Student: The target is MioC, a flavodoxin-like protein from Gammaproteobacteria, and the binder is a 65-residue minibinder.

Target sequence: MEIDLIVGSMMGAAEYVADELEQDLIDKHQVTQHLDADLEELATDGSHIWLVCTSTHGAGDFPDNIQPFVDQLKTQSPDLSQLKYGIIALGSSQYDTFCQAGRNMDKLLTELGAKRIGKRLEIDAEEQPVPEDSALEWLPGWRDELEA

Starting binder: MTKEELKELFNYYADLIFTNPGEVTPDSRAAMRAVYKELAHRGYIVEVMKEWKEANRPLARAAQQ

Modelled complex:
Amino acid sequence: MEIDLIVGSMMGAAEYVADELEQDLIDKHQVTQHLDADLEELATDGSHIWLVCTSTHGAGDFPDNIQPFVDQLKTQSPDLSQLKYGIIALGSSQYDTFCQAGRNMDKLLTELGAKRIGKRLEIDAEEQPVPEDSALEWLPGWRDELEA
Amino acid sequence: MTKEELKELFNYYADLIFTNPGEVTPDSRAAMRAVYKELAHRGYIVEVMKEWKEANRPLARAAQQ
Repeated sequence: MEIDLIVGSMMGAAEYVADELEQDLIDKHQVTQHLDADLEELATDGSHIWLVCTSTHGAGDFPDNIQPFVDQLKTQSPDLSQLKYGIIALGSSQYDTFCQAGRNMDKLLTELGAKRIGKRLEIDAEEQPVPEDSALEWLPGWRDELEA
Repeated sequence: MTKEELKELFNYYADLIFTNPGEVTPDSRAAMRAVYKELAHRGYIVEVMKEWKEANRPLARAAQQ
């Protein structure tokens, strides 16, 4: 399958997670990472699967590198009814806005008609200081649903 | 690079990202992500992140991860 790995990262944690996930996925799938995702360059017709891996910045904001992509989704309101996606959210439970960027992305994609594969993964830096371990633990279950 | 040199770079870029975001360039972001990856690969990222957060409590409130 064609997988677009869309990455929102302030300090590099989400990017490191994305790199680890790609190394697992490439045995059966074509993976393209997007650090500066542009909606106009992404397939929305269901020929590609989106996997969004994003941290949360500040009081629940998206990382600066993915915010333009979020703005495109809100402004253009594309019909995503053929799209399947997954969400990996990084955050900290010390904040009221724990994983809010990933939660907001999940809500936005669902509102645009997309179907989430599996459950949204939320990685808490307070409980899981090595986020790639949690992501790699989650990935087999997500792959089973994707590949089914 | 030594562990201490990587920690100094981490601290520099983390401070820049959260103190002066308007001065951050694509090159600065790429450099920070590279430093993060190297610290993670060597097994120091948890220690370095914890130390930065303790030394910079006001800035750390903006960094969920």

Where do they meet?

Tutor: The target offers a loop bearing Met10 and Met11, a helix with Glu15, Tyr16 and Asp19, and loops around Gly58 and Tyr95. The binder meets these with its helices and tail. Every structure and outcome here is predicted, with no binder made or tested.

Student: The first candidate is I17L/R61A/A62L. Binder Ile17 touches target Met10, while the backbones of Arg61 and Ala62 hydrogen-bond to target Tyr95 and Gly58. Is it stronger or weaker?

Tutor: Stronger, by prediction, so it becomes the current lead. Leu17 still touches Met10, Ala61 rests on Tyr95, and Leu62 keeps the Gly58 bond. Binder Phe10 also reaches target Met11. Better nonpolar packing may help, but no edit can be singled out.

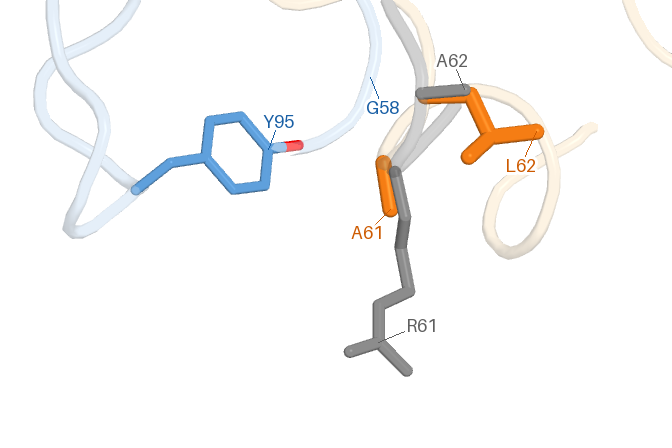
A62L and R61A near target Gly58 and Tyr95, with old side chains gray, new ones orange and target residues blue. Only one of the repeated predictions is pictured each time, with dashes for its possible hydrogen bonds; the description keeps to bonds found in a majority of the models.

Student: Binder Arg33 touches target Gly12 and forms a salt bridge with Glu15; Ala63 grazes target Met11. Should I worry about R33F/A63P?

Tutor: Yes, predicted binding is far worse, with no reliable placement. Phenylalanine cannot form that salt bridge, and proline may distort the tail.

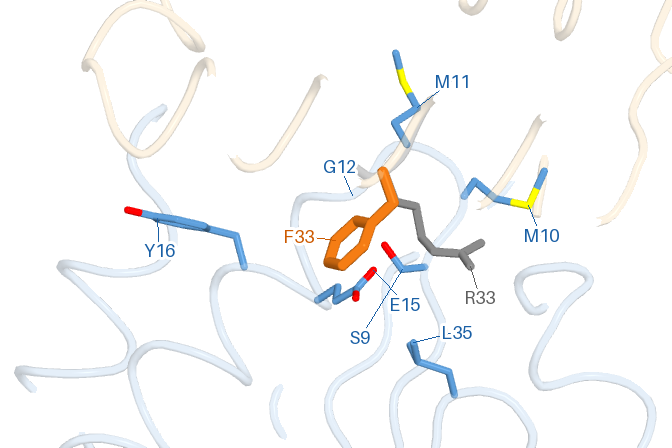
R33F on the earlier pose, near target Gly12, Glu15 and Tyr16.

Student: Does R33Y, replacing that same Glu15-paired arginine, improve or spoil binding?

Tutor: It is predicted to improve it, and is carried forward. Tyr33 lies against target Gly12, Glu15, Tyr16 and Asp19, hydrogen-bonding to Asp19. A broad ring with a polar tip apparently outweighs the lost salt bridges, including those from binder Lys37 to Glu15 and Asp19.

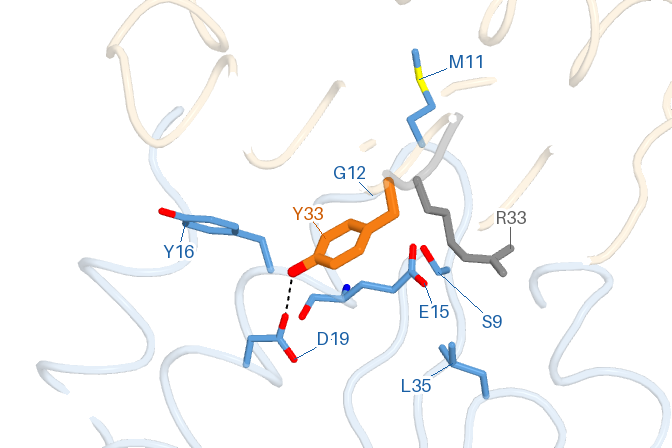
R33Y beside target Gly12, Glu15, Tyr16 and Asp19.

Student: Binder Leu17 contacts target Met10 and Met11, and Met32 contacts Met11. Would L17I/M32H bind less well than the current lead?

Tutor: Yes, less well in the model. His32 still meets Met11, but Ile17 only brushes Met10. Thinner packing or histidine's polarity could be responsible.

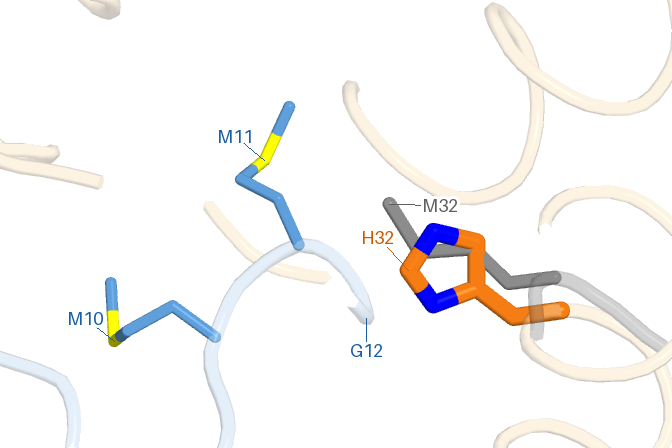
M32H near target Met10, Met11 and Gly12.

Student: Binder Lys37 rests against target Tyr16. Is K37D stronger or weaker?

Tutor: Much weaker, by prediction, with no dependable binding arrangement. Aspartate probably covers Tyr16 poorly and brings negative charge near target Asp19.

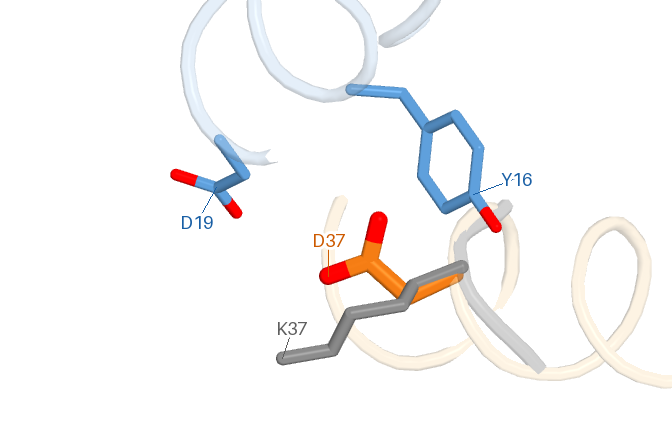
K37D on the earlier pose, near target Tyr16 and Asp19.

Student: Binder Phe18 touches target Met10, Met11 and His57, and Ala60's backbone bonds to Tyr95. Gln64 hydrogen-bonds to target Ser92, Thr97 and Cys99. Could F18Y/A60E/Q64E wreck binding?

Tutor: Yes, binding is expected to fall sharply, and the model cannot settle on a pose. Glutamate lacks glutamine's side-chain hydrogen-bond donor, which may disrupt that network, though the other edits could contribute.

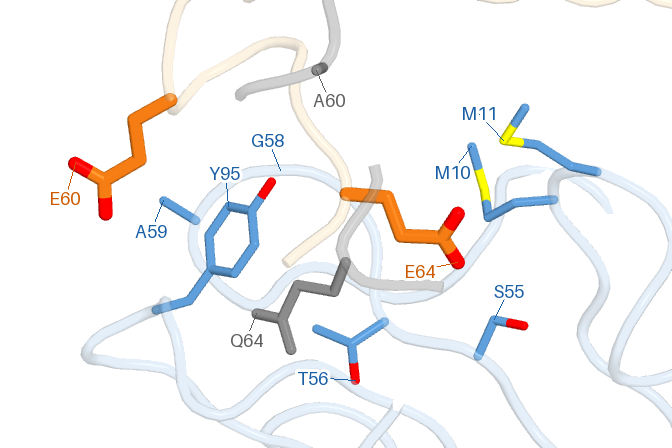
Q64E and A60E on the earlier pose, near target Thr56, Gly58 and Tyr95.

Student: Does K37F, putting a ring where the binder's lysine meets target Tyr16, help or hurt?

Tutor: It hurts badly in the prediction, leaving no trustworthy pose. With no acid introduced, repulsion cannot be the whole story here. Lysine's flexibility and positive charge may both matter.

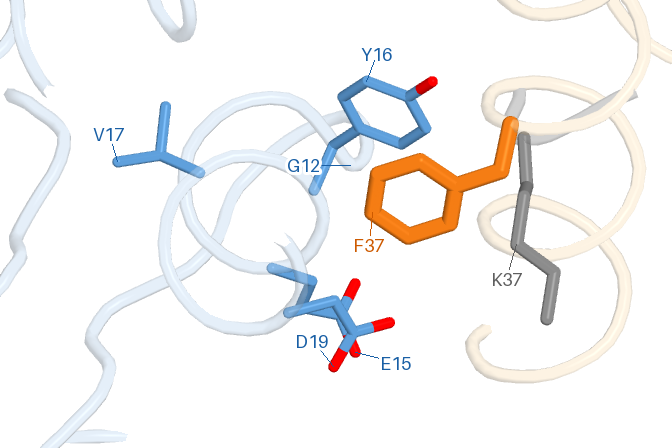
K37F on the earlier pose, near target Glu15, Tyr16 and Asp19.

Student: Binder Phe10 touches target Met11, Tyr33 bonds to Asp19, and Ala63 skims Met11 and Tyr95. Would F10Y/Y33F/A63R bind less well?

Tutor: Yes, far less well, as modelled. Tyr10 and Arg63 touch Met11, and Arg63's backbone bonds to Tyr95, but binder Met49 and Trp52 lose Met11. Phe33 keeps most of its packing without the Asp19 bond. Either loss could matter.

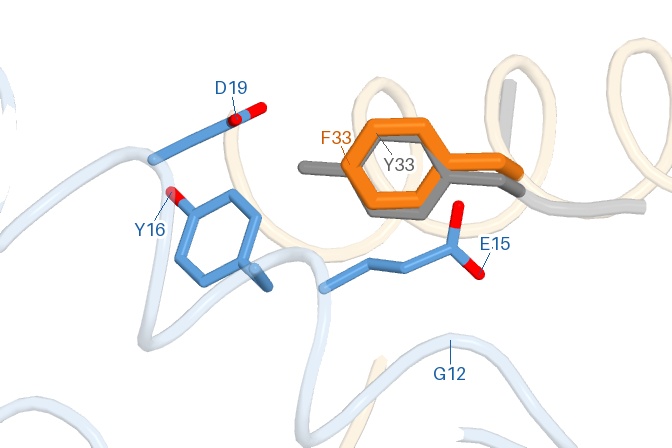
Y33F beside target Gly12, Glu15, Tyr16 and Asp19.

Student: Binder Met32 and Met49 flank target Met11, and Lys37 meets Tyr16. Is M32Q/K37E/M49W stronger or weaker?

Tutor: Far weaker, by prediction, with no credible pose. Glutamate near the acidic target helix is one suspect; added polarity and bulk around Met11 are others.

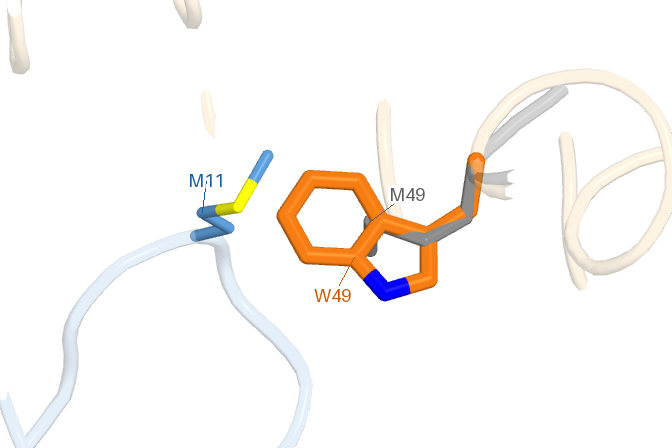
M49W on the earlier pose, near target Met11.

Student: Should I worry about M32L/K37E, again changing residues that touch target Met11 and Tyr16?

Tutor: Yes, predicted binding drops steeply, and placement is again uncertain. Leucine stays nonpolar, so I suspect the charge reversal, though neither edit appears alone.

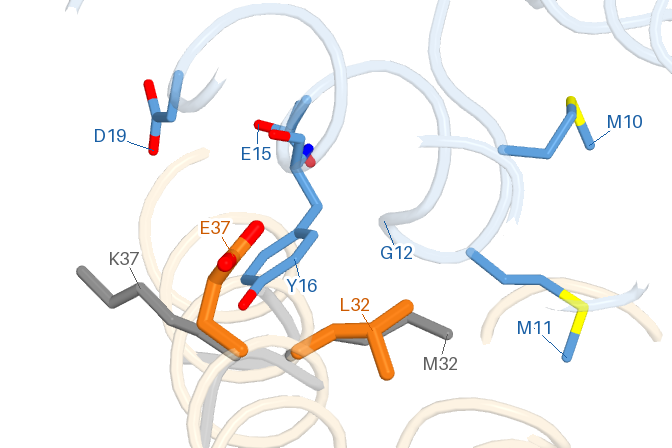
M32L and K37E on the earlier pose, near target Met11, Tyr16 and Asp19.

Student: Binder Arg29 hydrogen-bonds to the backbone of target Ser9. Does R29L improve or spoil binding?

Tutor: It is predicted to spoil it severely, with no convincing pose. Leucine cannot make that bond, and it removes a positive charge facing an acidic protein; either may explain the drop.

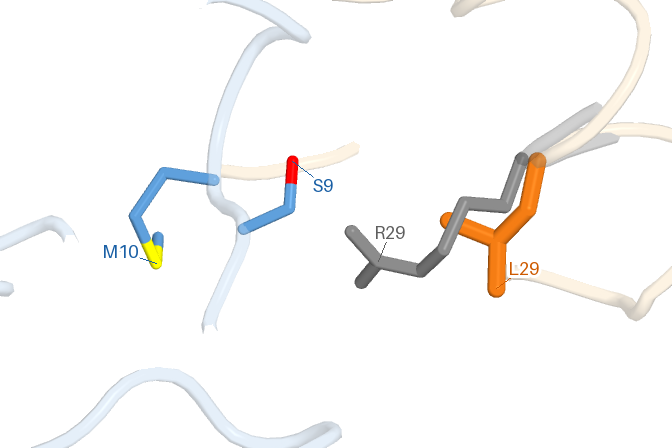
R29L on the earlier pose, near target Ser9 and Met10.

Student: Binder Trp52 touches target Met11, Leu62 bonds to His57 and Gly58, and Gln65 bonds to Ser55 and Gly91. Would W52V/L62F/Q65I bind less well?

Tutor: Yes, much less well in the model, and the binder shifts. Val52 has no lasting contact, Phe62 and Ile65 move onto Met11, and Ile65 bonds to Gly58 through its backbone. Binder Leu17 loses both target methionines. The tail seems displaced from its polar anchorage.

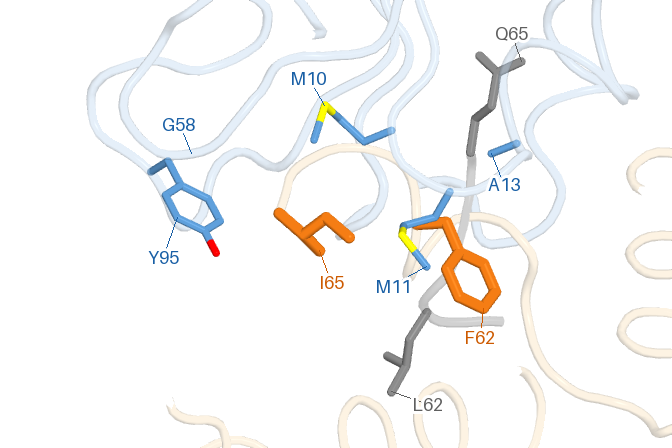
Q65I and L62F near target Met11 and Gly58, with the old binder laid onto the new pose.

Student: Is L17I/K37A stronger or weaker? Binder Leu17 covers both target methionines, and Lys37 covers Tyr16.

Tutor: Far weaker, by prediction, without a reliable pose. Packing may suffer at both patches.

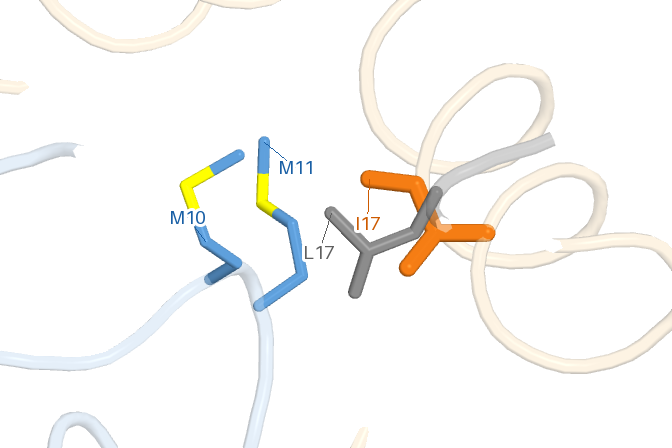
L17I near target Met10 and Met11.

Student: Should L17I/N20H/Y33R worry me? Binder Leu17 meets the target methionines, Asn20 has no persistent contact, and Tyr33 bonds to target Asp19.

Tutor: Yes, binding is predicted to worsen. Ile17 touches only Met10, and His20 finds no steady partner. Arg33 pairs with target Glu15 and Lys37 with Asp19, but these salt bridges apparently fail to offset the lost packing and hydrogen bond.

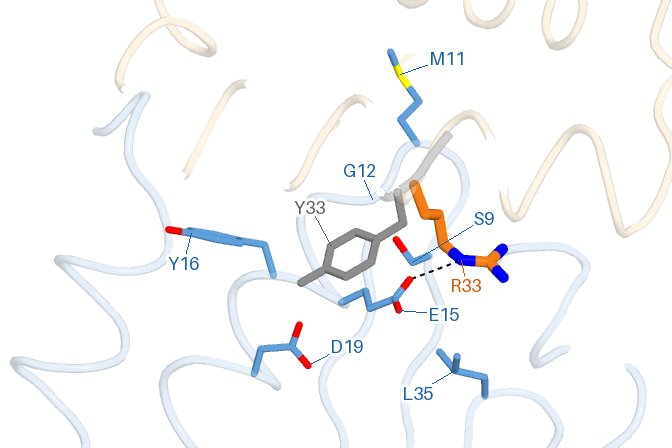
Y33R beside target Glu15, Tyr16 and Asp19.

Student: Binder Ala40 touches target Tyr16, and Ala63 grazes Met11 and Tyr95. Does A40V/A63V help or hurt?

Tutor: It helps in the prediction and becomes the current lead. Val40 stays on Tyr16, while Val63 contacts Met10 and Met11 and bonds to Tyr95 through its backbone. Binder Gln64 gains bonds to the backbone of target Thr56 and His57, although Phe18's contact and Leu62's bond with His57 disappear. The valines probably fill spare room, but their shares are unresolved.

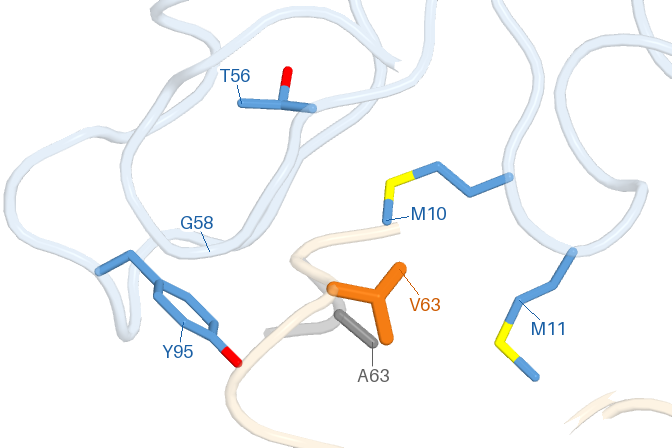
A63V near target Met10, Met11 and Tyr95.

Student: On this lead, binder Leu17 still touches both target methionines, and Met32 touches Met11. Would L17I/M32H bind less well?

Tutor: Yes, less well, as computed. His32 keeps Met11, and binder Ala14 and Tyr36 reach it too, but Ile17 loses it. The added contacts seemingly don't compensate.

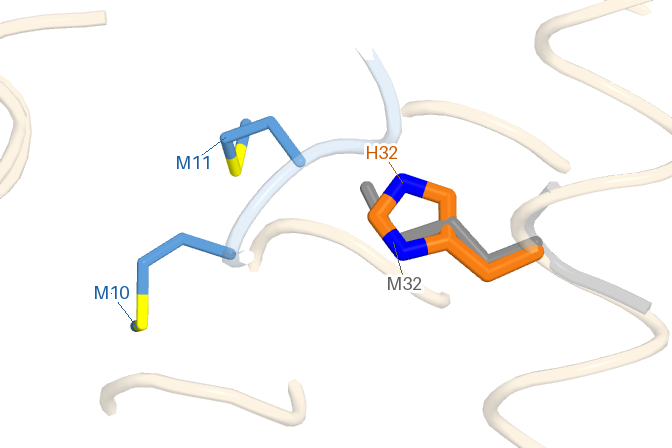
M32H near target Met10 and Met11.

Student: Is L17I alone, replacing the leucine against target Met10 and Met11, stronger or weaker?

Tutor: Weaker, by prediction. Ile17 reaches only Met10, and the tail's hydrogen bonds rearrange. Isoleucine branches closer to the backbone, which may keep it from spanning both methionines. That leaves His32's own effect uncertain.

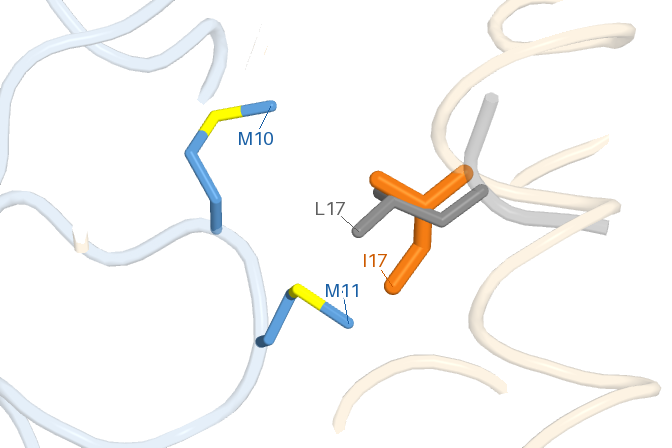
L17I beside target Met10 and Met11.

Student: Should I worry about L17I/K37A on this lead, changing the binder's contacts with the target methionines and Tyr16?

Tutor: Yes, predicted binding is far worse. Ile17 scarcely reaches Met10. Ala37 still touches Tyr16, but binder Tyr33 loses a bond to the backbone of target Glu15. The drop exceeds that of L17I alone, suggesting lysine contributes something alanine cannot.

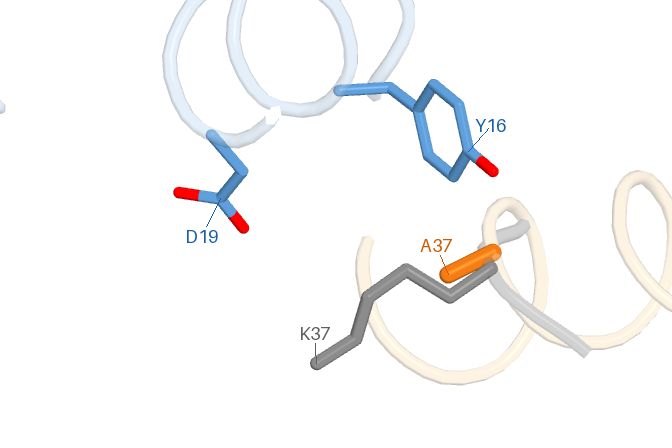
K37A near target Tyr16 and Asp19.

Student: Which design comes out best overall?

Tutor: The one carrying I17L/R33Y/A40V/R61A/A62L/A63V. It is predicted to bind far better than the start, with a confidently modelled interface.

Final binder: MTKEELKELFNYYADLLFTNPGEVTPDSRAAMYAVYKELVHRGYIVEVMKEWKEANRPLAALVQQ

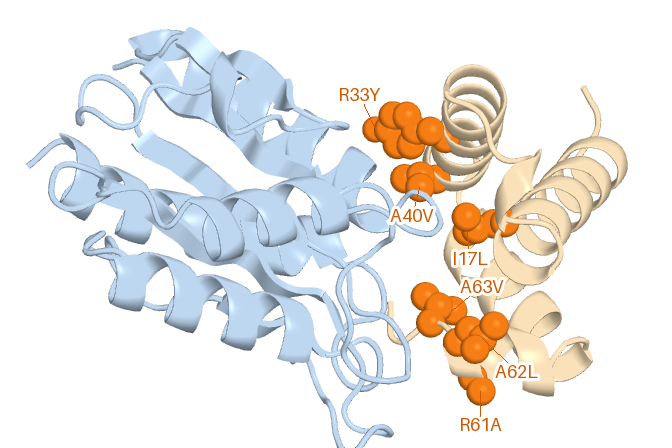
The final complex, target pale blue and binder pale orange, with side chains that differ from the start as orange spheres.

Student: So what does this target want from a binder?

Tutor: The predictions favor a nonpolar cradle for target Met10 and Met11, built from binder Phe10, Leu17, Phe18, Met32, Met49, Trp52 and Val63. Against the target helix, they favor Tyr33 for packing and hydrogen bonding, with Tyr36, Lys37 and Val40 around target Tyr16. In the tail, binder positions 60 to 63 supply backbone bonds to target Tyr95 and Gly58, while Gln64 and Gln65 offer neutral amides to the target loops.

The clearest things to avoid are isoleucine at binder position 17, leucine in place of Arg29, and replacing Lys37, whether with an acid, a ring or alanine. Proline at 63, phenylalanine at 33 and changes to the terminal glutamines also look unfavorable, though that evidence comes only from combined edits.